# Designing a minibinder for GABARAP

The target is gamma-aminobutyric acid receptor-associated protein (GABARAP).

Target sequence: MKWAYKDENPFERRLAEGKKIRNKYPDRIPVIVEKHPTSRLKDLDKKKYLVPSDLTVGQFYFLIRKRIQLRPEESLFFFVNNVIPQTMTTMGQLYRDHFEEDLFLYIAYNDESVYGS

Starting binder sequence: GEEDLSPEQLAVFRRMKRELRRNRRRELRAARAAGASEAELQAIRAKYRQMKVEAVEDIKEGWVFEGGDDEEDDDEDDDQ

Co-folded model of the target and the binder:
């Protein structure tokens, strides 16, 4: 996965932002959400999200689906460290297991569930 | 200020304000139960006023506050 946020912001800057936002909003999870580069889906206009720790993957899936205005026939899949997370997993649980050194959780979205062949 | 926010950003800001107000009320209640002084209570209120100011800037910097808050009635400002 190639993250625009990482390309545009050196690690030191991302870490500083992560520390600041975690201090300001300790009950929220800072998430970077980006489209997988090979996906035909619309890009989100914003990359940086603060979500409640108790928000489930399924609830977040619904929010992102609405933001990119998916048609009913269009598929949406989330990836965290290249694995599709369980619908019932919370953002807090994902964060504890997958936060990166810059203190962000990274979620990619795609219209395909597997890089297939 | 908040006058510079788009309609979508204002909707986000309103949800954030409700969340901050709810959290402030909870924190003040807990502090009073623990015997907090008036100075300690005022420090809590000041903290939340600052968080509200900072949230406008965070929204302008492209942060999105999603989930966790639906349409709720006012929690009327209690004085404290």
């Amino acid at each position: 996965m190639k993250w625009a946020y990482k390309d545009e912001n050196p690690f030191e800057r991302r870490l500083a932002e992560g520390k600041k936002i975690r201090n300001k909003y300790p009950d929220r999870i800072p998430v970077i959400v980006e489209k997988h580069p090979t996906s035909r889906l619309k890009d989100l206009d914003k990359k940086k999200y603060l979500v409640p720790s108790d928000l489930t993957v399924g609830q977040f899936y619904f929010l992102i689906r609405k933001r990119i205005q998916l048609r009913p026939e269009e598929s949406l899949f989330f990836f965290v460290n290249n694995v599709i997370p369980q619908t019932m997993t919370t953002m807090g649980q994902l964060y504890r297991d997958h936060f990166e050194e810059d203190l962000f959780l990274y979620i990619a979205y795609n219209d395909e569930s597997v890089y297939g062949s | 200020g908040e006058e510079d926010l788009s309609p979508e950003q204002l909707a986000v800001f309103r949800r954030m304000k409700r969340e901050l107000r709810r959290n402030r009320r909870r924190e003040l209640r807990a502090a009073r139960a623990a015997g907090a002084s008036e100075a300690e209570l005022q420090a809590i209120r000041a903290k939340y006023r600052q968080m509200k100011v900072e949230a406008v800037e965070d929204i302008k910097e492209g942060w999105v506050f999603e989930g966790g808050d639906d349409e709720e009635d006012d929690d009327e400002d209690d004085d404290q």

All structures and binding effects described here are computed, and only experiments could confirm them.

## p.Asn23Asp

The starting design is our first template, the running best against which a mutant is judged. Its Asn23, in the first helix, only grazes target Asp27. What does p.Asn23Asp do?

Result: The modelled interface is about as good as before, and the template stays. Asp23 forms a salt bridge with target Arg28, but binder Phe65 and Gly67 lose hold of that arginine, which may cancel the gain.

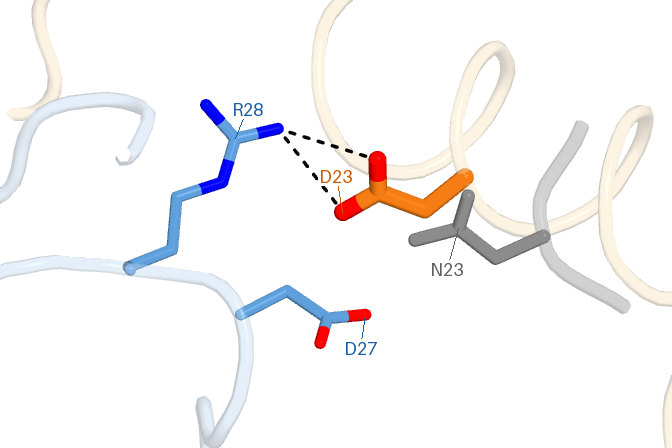
The p.Asn23Asp change near target Asp27 and Arg28, with the old side chain gray, the new one orange and target residues blue. Dashes in these pictures mark polar contacts in a single prediction; the text goes by what most predictions agree on, which may be fewer bonds.

## p.Glu66Ser

Binder loop residue Glu66 pairs with target Arg67, rests on Tyr49, and hydrogen-bonds through its backbone to Arg28 and Leu50. How does p.Glu66Ser fare?

Result: The calculation disfavors it. Serine keeps the backbone bonds but loses the salt bridge and packing, probably because it is too short to reach this surface.

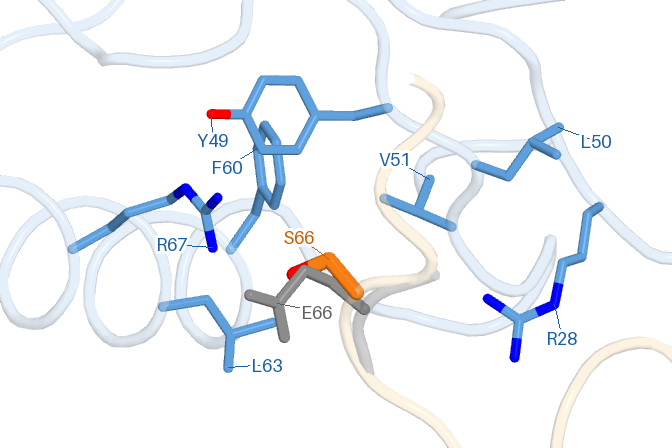
The p.Glu66Ser change, with target residues including Arg28, Tyr49, Leu50 and Arg67.

## p.Ala55Leu and p.Gly68Pro

Binder Ala55, in the second helix, brushes target Tyr25, while loop residue Gly68 brushes target Pro52. What follows from p.Ala55Leu with p.Gly68Pro?

Result: The modelled interface improves, and this mutant becomes the template. The new leucine packs against Tyr25, while Pro68 only skims target Pro52 and Leu55. Added nonpolar contact or a stiffer loop could be responsible, but the changes are not tested separately.

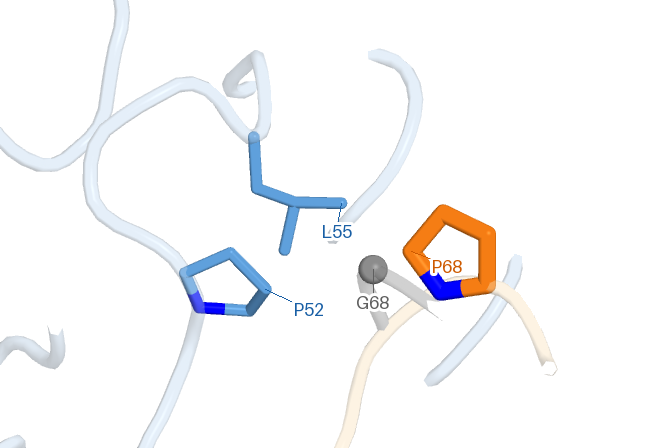
The p.Gly68Pro change beside target Pro52 and Leu55.

## p.Ala11Pro and p.Met51Tyr

Binder Ala11, in the first helix, has no lasting target contact, and Met51, in the second, lies against target Lys24. What happens with p.Ala11Pro and p.Met51Tyr?

Result: The pair is favored by the calculation and carried forward. Pro11 makes no steady contact, and Tyr51 still packs on Lys24. A flat ring may suit the lysine's hydrocarbon stem, although neither change can be credited alone.

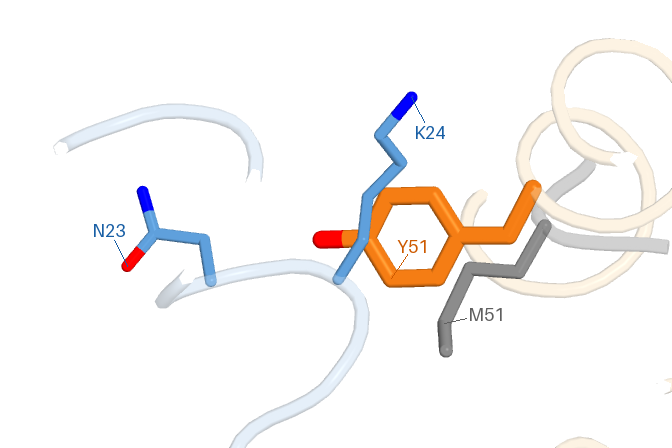
The p.Met51Tyr change beside target Asn23 and Lys24.

## p.Glu19Gln

Glu19, in the binder's first helix, lies along target Arg28 and forms a salt bridge with it. What is the effect of p.Glu19Gln?

Result: The modelled interface deteriorates. Gln19 makes only glancing contact with target Asp27 and Arg28. Since glutamine is similar in size, the missing charge is the likely cause.

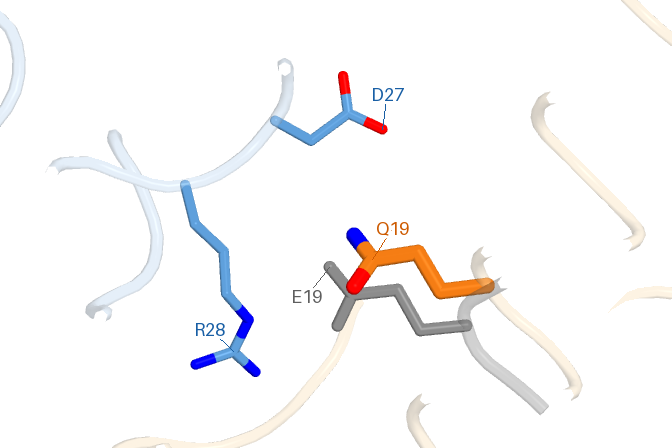
The p.Glu19Gln change near target Asp27 and Arg28.

## p.Glu19Asp and p.Arg26Lys

On that same helix, Glu19 pairs with target Arg28, and Arg26 with target Asp27. How do the charge-preserving changes p.Glu19Asp and p.Arg26Lys compare?

Result: The calculation strongly disfavors them. The salt bridges survive, but Asp19 no longer packs against Arg28. Side-chain reach and shape may matter alongside charge, though either change could be to blame.

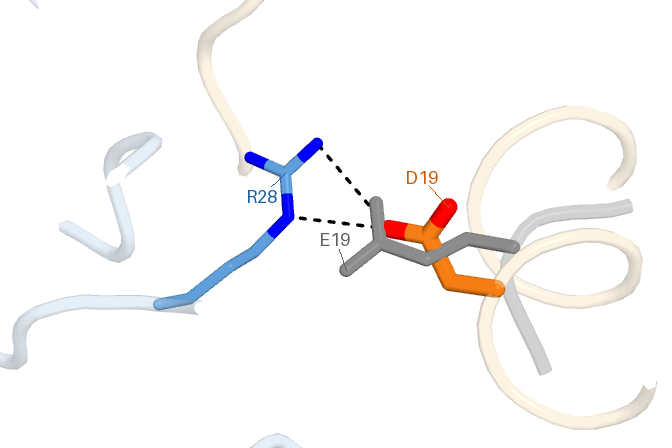
The p.Glu19Asp change beside target Arg28.

## p.Trp63Phe

Binder loop residue Trp63 nestles among target Glu17, Ile21, Pro30, Lys48, Tyr49, Leu50 and Phe104, and hydrogen-bonds to Glu17. What does p.Trp63Phe do in this pocket?

Result: The calculation sees little difference, and the template keeps tryptophan. Phe63 gives up the hydrogen bond and the Pro30 contact, but its remaining packing apparently suffices in this template.

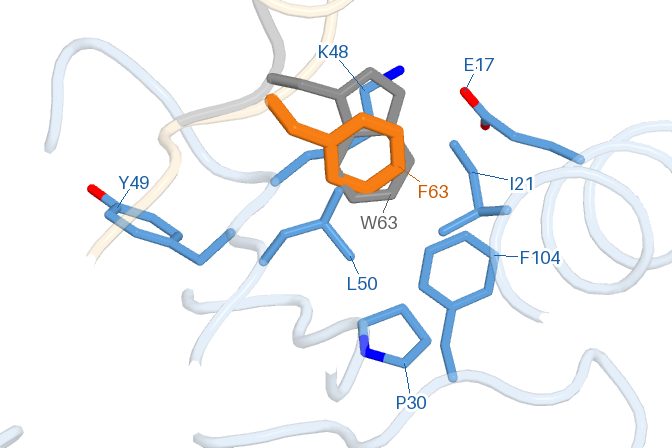
The p.Trp63Phe change among target Glu17, Ile21, Pro30, Lys48, Tyr49, Leu50 and Phe104.

## p.Phe13Val

Phe13, in the binder's first helix, has no steady contact with the target. What would you expect from p.Phe13Val?

Result: The modelled interface improves, giving a new template. Val13 also lacks steady contact, and binder Leu55 stops packing on target Tyr25. The contacts do not explain the gain.

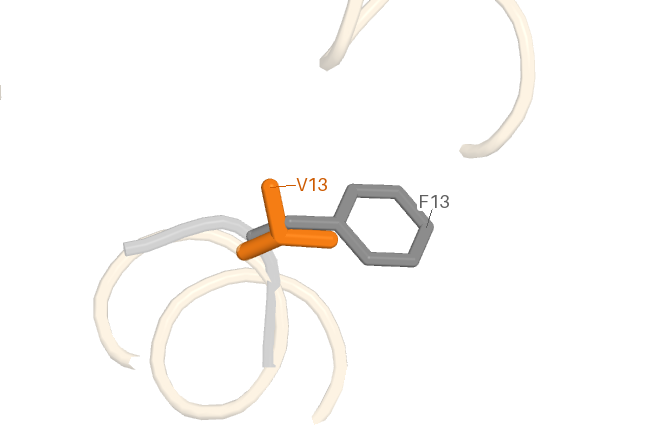
The p.Phe13Val change, with no target residue near enough to draw.

## p.Tyr51Phe and p.Gly62Ala

In this template, binder Tyr51 packs on target Lys24 and hydrogen-bonds to Asn23. Loop residue Gly62 lightly touches target Lys46 and Lys48. Where do p.Tyr51Phe and p.Gly62Ala lead?

Result: The modelled interface deteriorates sharply. Phe51 keeps the packing but cannot make the hydrogen bond, and Ala62 presses on Lys48. The binder shifts, and its Trp63 loses contact with target Glu17. The missing hydroxyl, a more crowded loop, or both may be responsible.

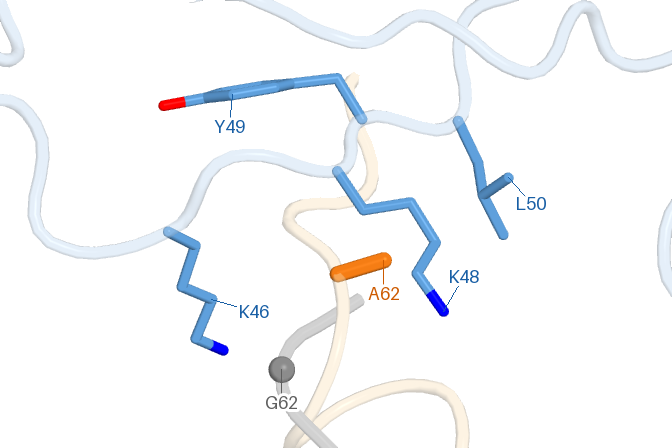
The p.Gly62Ala change beside target Lys46, Lys48, Tyr49 and Leu50.

## p.Trp63Phe with Val13 present

Binder Trp63 still fills its pocket and hydrogen-bonds to target Glu17. How does p.Trp63Phe fare now that the template carries Val13?

Result: This time it is disfavored. Phe63 lacks the Glu17 bond and the Pro30 contact as before, and also misses target Tyr49. The smaller ring seems a less dependable fit, so tolerance in one template need not transfer to another.

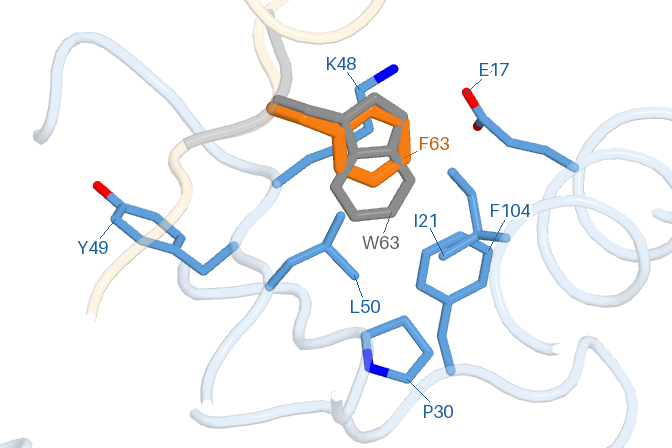
The p.Trp63Phe change in the pocket that includes target Glu17, Pro30, Tyr49 and Phe104.

## p.Glu19Gln and p.Tyr51Glu

Binder Glu19 engages target Arg28, while Tyr51 engages target Asn23 and Lys24. What comes of combining p.Glu19Gln and p.Tyr51Glu?

Result: This mutant is heavily disfavored by the calculation. Neither new residue holds a steady contact, even though Glu51 could in principle pair with Lys24. Binder Met16 and Leu20 leave target Tyr25, and binder Arg26 loses target Asp27, suggesting that the helices' grip loosens broadly.

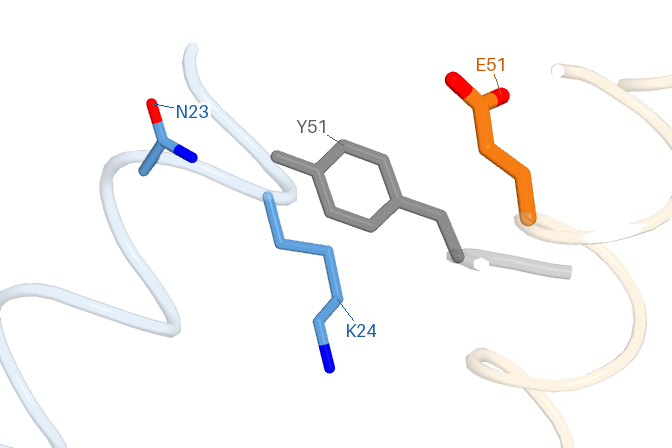
The p.Tyr51Glu change near target Asn23 and Lys24.

## p.Leu20Phe and p.Glu61Ala

Leu20, in the binder's first helix, rests on target Tyr25. Glu61, in the second, sits near the like-charged target Glu17 and makes a backbone hydrogen bond to Lys48. What about p.Leu20Phe with p.Glu61Ala?

Result: The modelled interface is essentially no better or worse, so neither change is kept. Phe20 adds contact with target Lys24, and Ala61 removes the charge repulsion while retaining the backbone bond. Binder Glu19 stops packing on target Arg28, perhaps offsetting these gains.

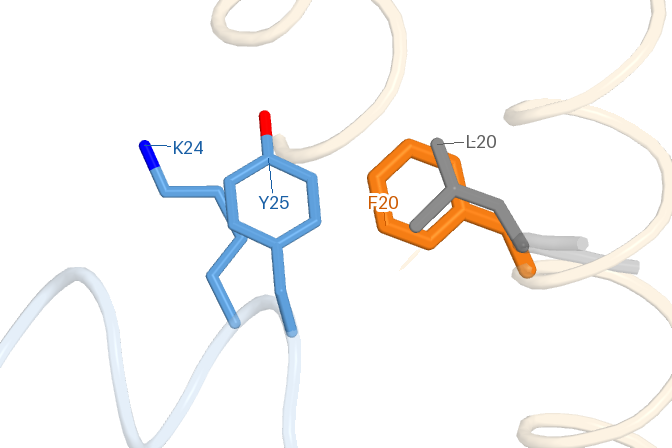
The p.Leu20Phe change beside target Lys24 and Tyr25.

## p.Asp58Phe

Asp58, in the binder's second helix, forms a salt bridge with target Lys24 and a hydrogen bond with Tyr25. How does the site respond to p.Asp58Phe?

Result: The modelled interface deteriorates greatly. Phe58 packs on target Ile21, but nonpolar contact apparently cannot replace the carboxylate's polar interactions.

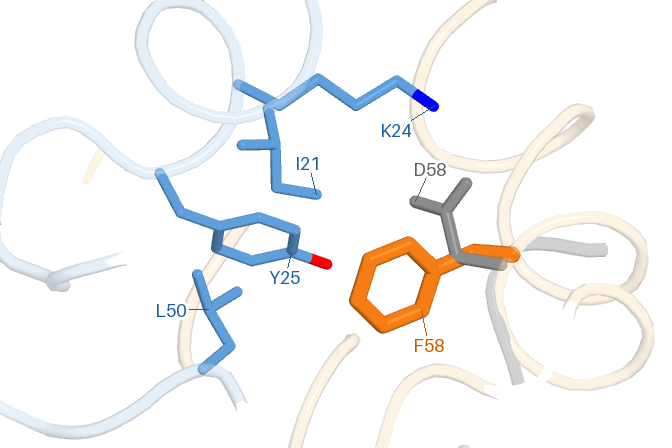
The p.Asp58Phe change among target Ile21, Lys24, Tyr25 and Leu50.

## p.Phe65Ile

Binder loop residue Phe65 packs against target Tyr25 and Leu50. What happens when p.Phe65Ile trades its ring for a branched chain?

Result: The calculation disfavors this by a wide margin. Ile65 retains Leu50 but loses Tyr25, which also loses its hydrogen bond to binder Asp58. The ring probably provides the reach needed to span this patch.

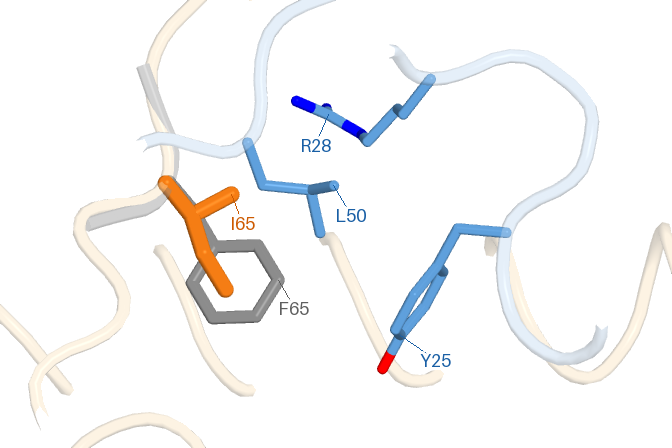
The p.Phe65Ile change near target Tyr25, Arg28 and Leu50.

## p.Glu54Thr and p.Asp58Leu

Binder Glu54 and Asp58, a helical turn apart, both pair with target Lys24. Glu54 also packs against it, and Asp58 bonds to target Tyr25. What do p.Glu54Thr and p.Asp58Leu bring?

Result: A large deterioration of the modelled interface follows. Thr54 hydrogen-bonds to Lys24 and Leu58 packs on target Ile21, but the salt bridges and the Tyr25 bond disappear. Losing Asp58 may account for much of this, leaving the role of Glu54 uncertain.

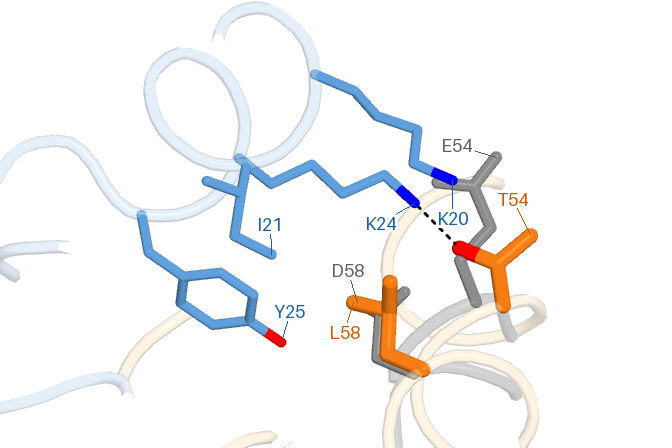
The p.Asp58Leu and p.Glu54Thr changes near target Lys20, Ile21, Lys24 and Tyr25.

## p.Glu19Asp and p.Glu61Leu

Binder Glu19 packs and pairs with target Arg28, while Glu61 lies near target Glu17 and bonds through its backbone to Lys48. How are p.Glu19Asp and p.Glu61Leu judged?

Result: They are strongly disfavored. Asp19 again keeps its salt bridge without the packing. Leu61 removes the repulsion but loses the backbone bond. The shortened residue 19 is a recurring suspect, though it is never tested alone.

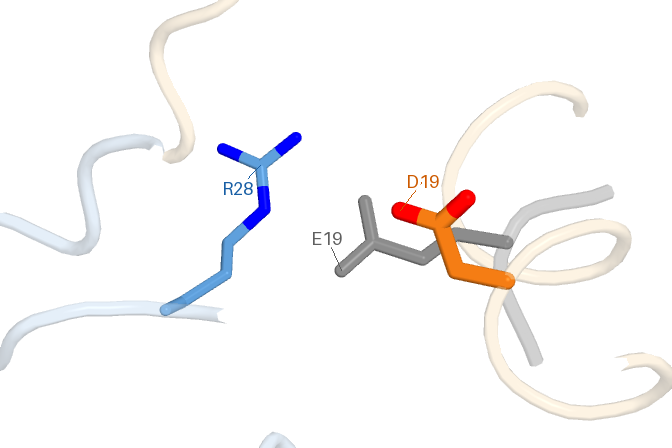
The p.Glu19Asp change next to target Arg28.

## p.Glu66His

Binder Glu66 now packs on target Leu63, pairs with Arg67, and retains its backbone bonds to Arg28 and Leu50. What does p.Glu66His do?

Result: The calculation rates it about level, and the template stays. His66 loses the salt bridge but keeps the backbone bonds and packs on target Leu55 and Leu63. Unlike serine, it may be large enough to compensate through packing.

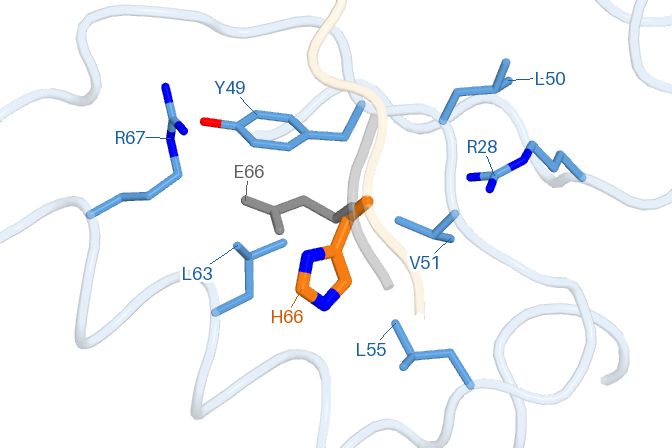
The p.Glu66His change, with target residues including Arg28, Leu50, Leu55, Leu63 and Arg67.

## The final design

The best design carries p.Ala11Pro, p.Phe13Val, p.Met51Tyr, p.Ala55Leu and p.Gly68Pro. The calculation favors it greatly over the start and models its interface with confidence.

Final binder sequence: GEEDLSPEQLPVVRRMKRELRRNRRRELRAARAAGASEAELQAIRAKYRQYKVELVEDIKEGWVFEGPDDEEDDDEDDDQ

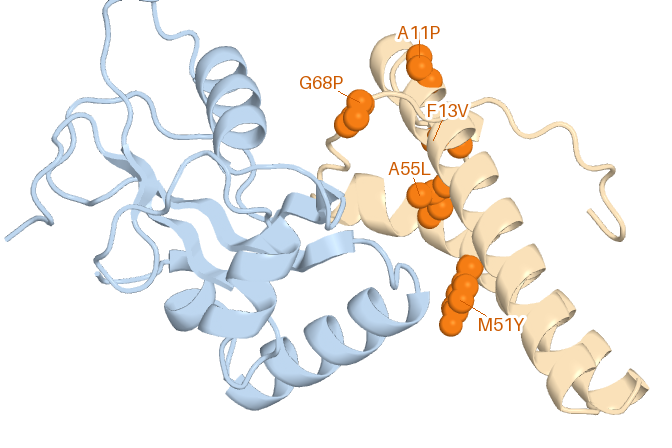
The final complex, with the target pale blue, the binder pale orange and side chains that differ from the start as orange spheres.

## What this target wants

In the binder's loop, the predictions favor tryptophan at 63 for the pocket around target Ile21, Pro30 and Phe104, and phenylalanine at 65 across target Tyr25 and Leu50. Binder Val64, never varied, bonds backbone to backbone with target Lys48 and Leu50. Position 66 appears to need enough side chain to pack, with glutamate and histidine both serving.

On the helices, the predictions favor aspartate at 58 for target Lys24 and Tyr25, and glutamate at 19 for target Arg28. Support is less direct for binder Tyr51 and Glu54 around target Lys24, Arg26 opposite target Asp27, and nonpolar Met16 and Leu20 on target Tyr25.

They argue against a hydrophobic residue at 58, neutralizing 19, isoleucine at 65 and serine at 66. Phenylalanine at 63 is unreliable. Shortening 19, removing Tyr51 and enlarging Gly62 also look risky, though each is seen only alongside another change.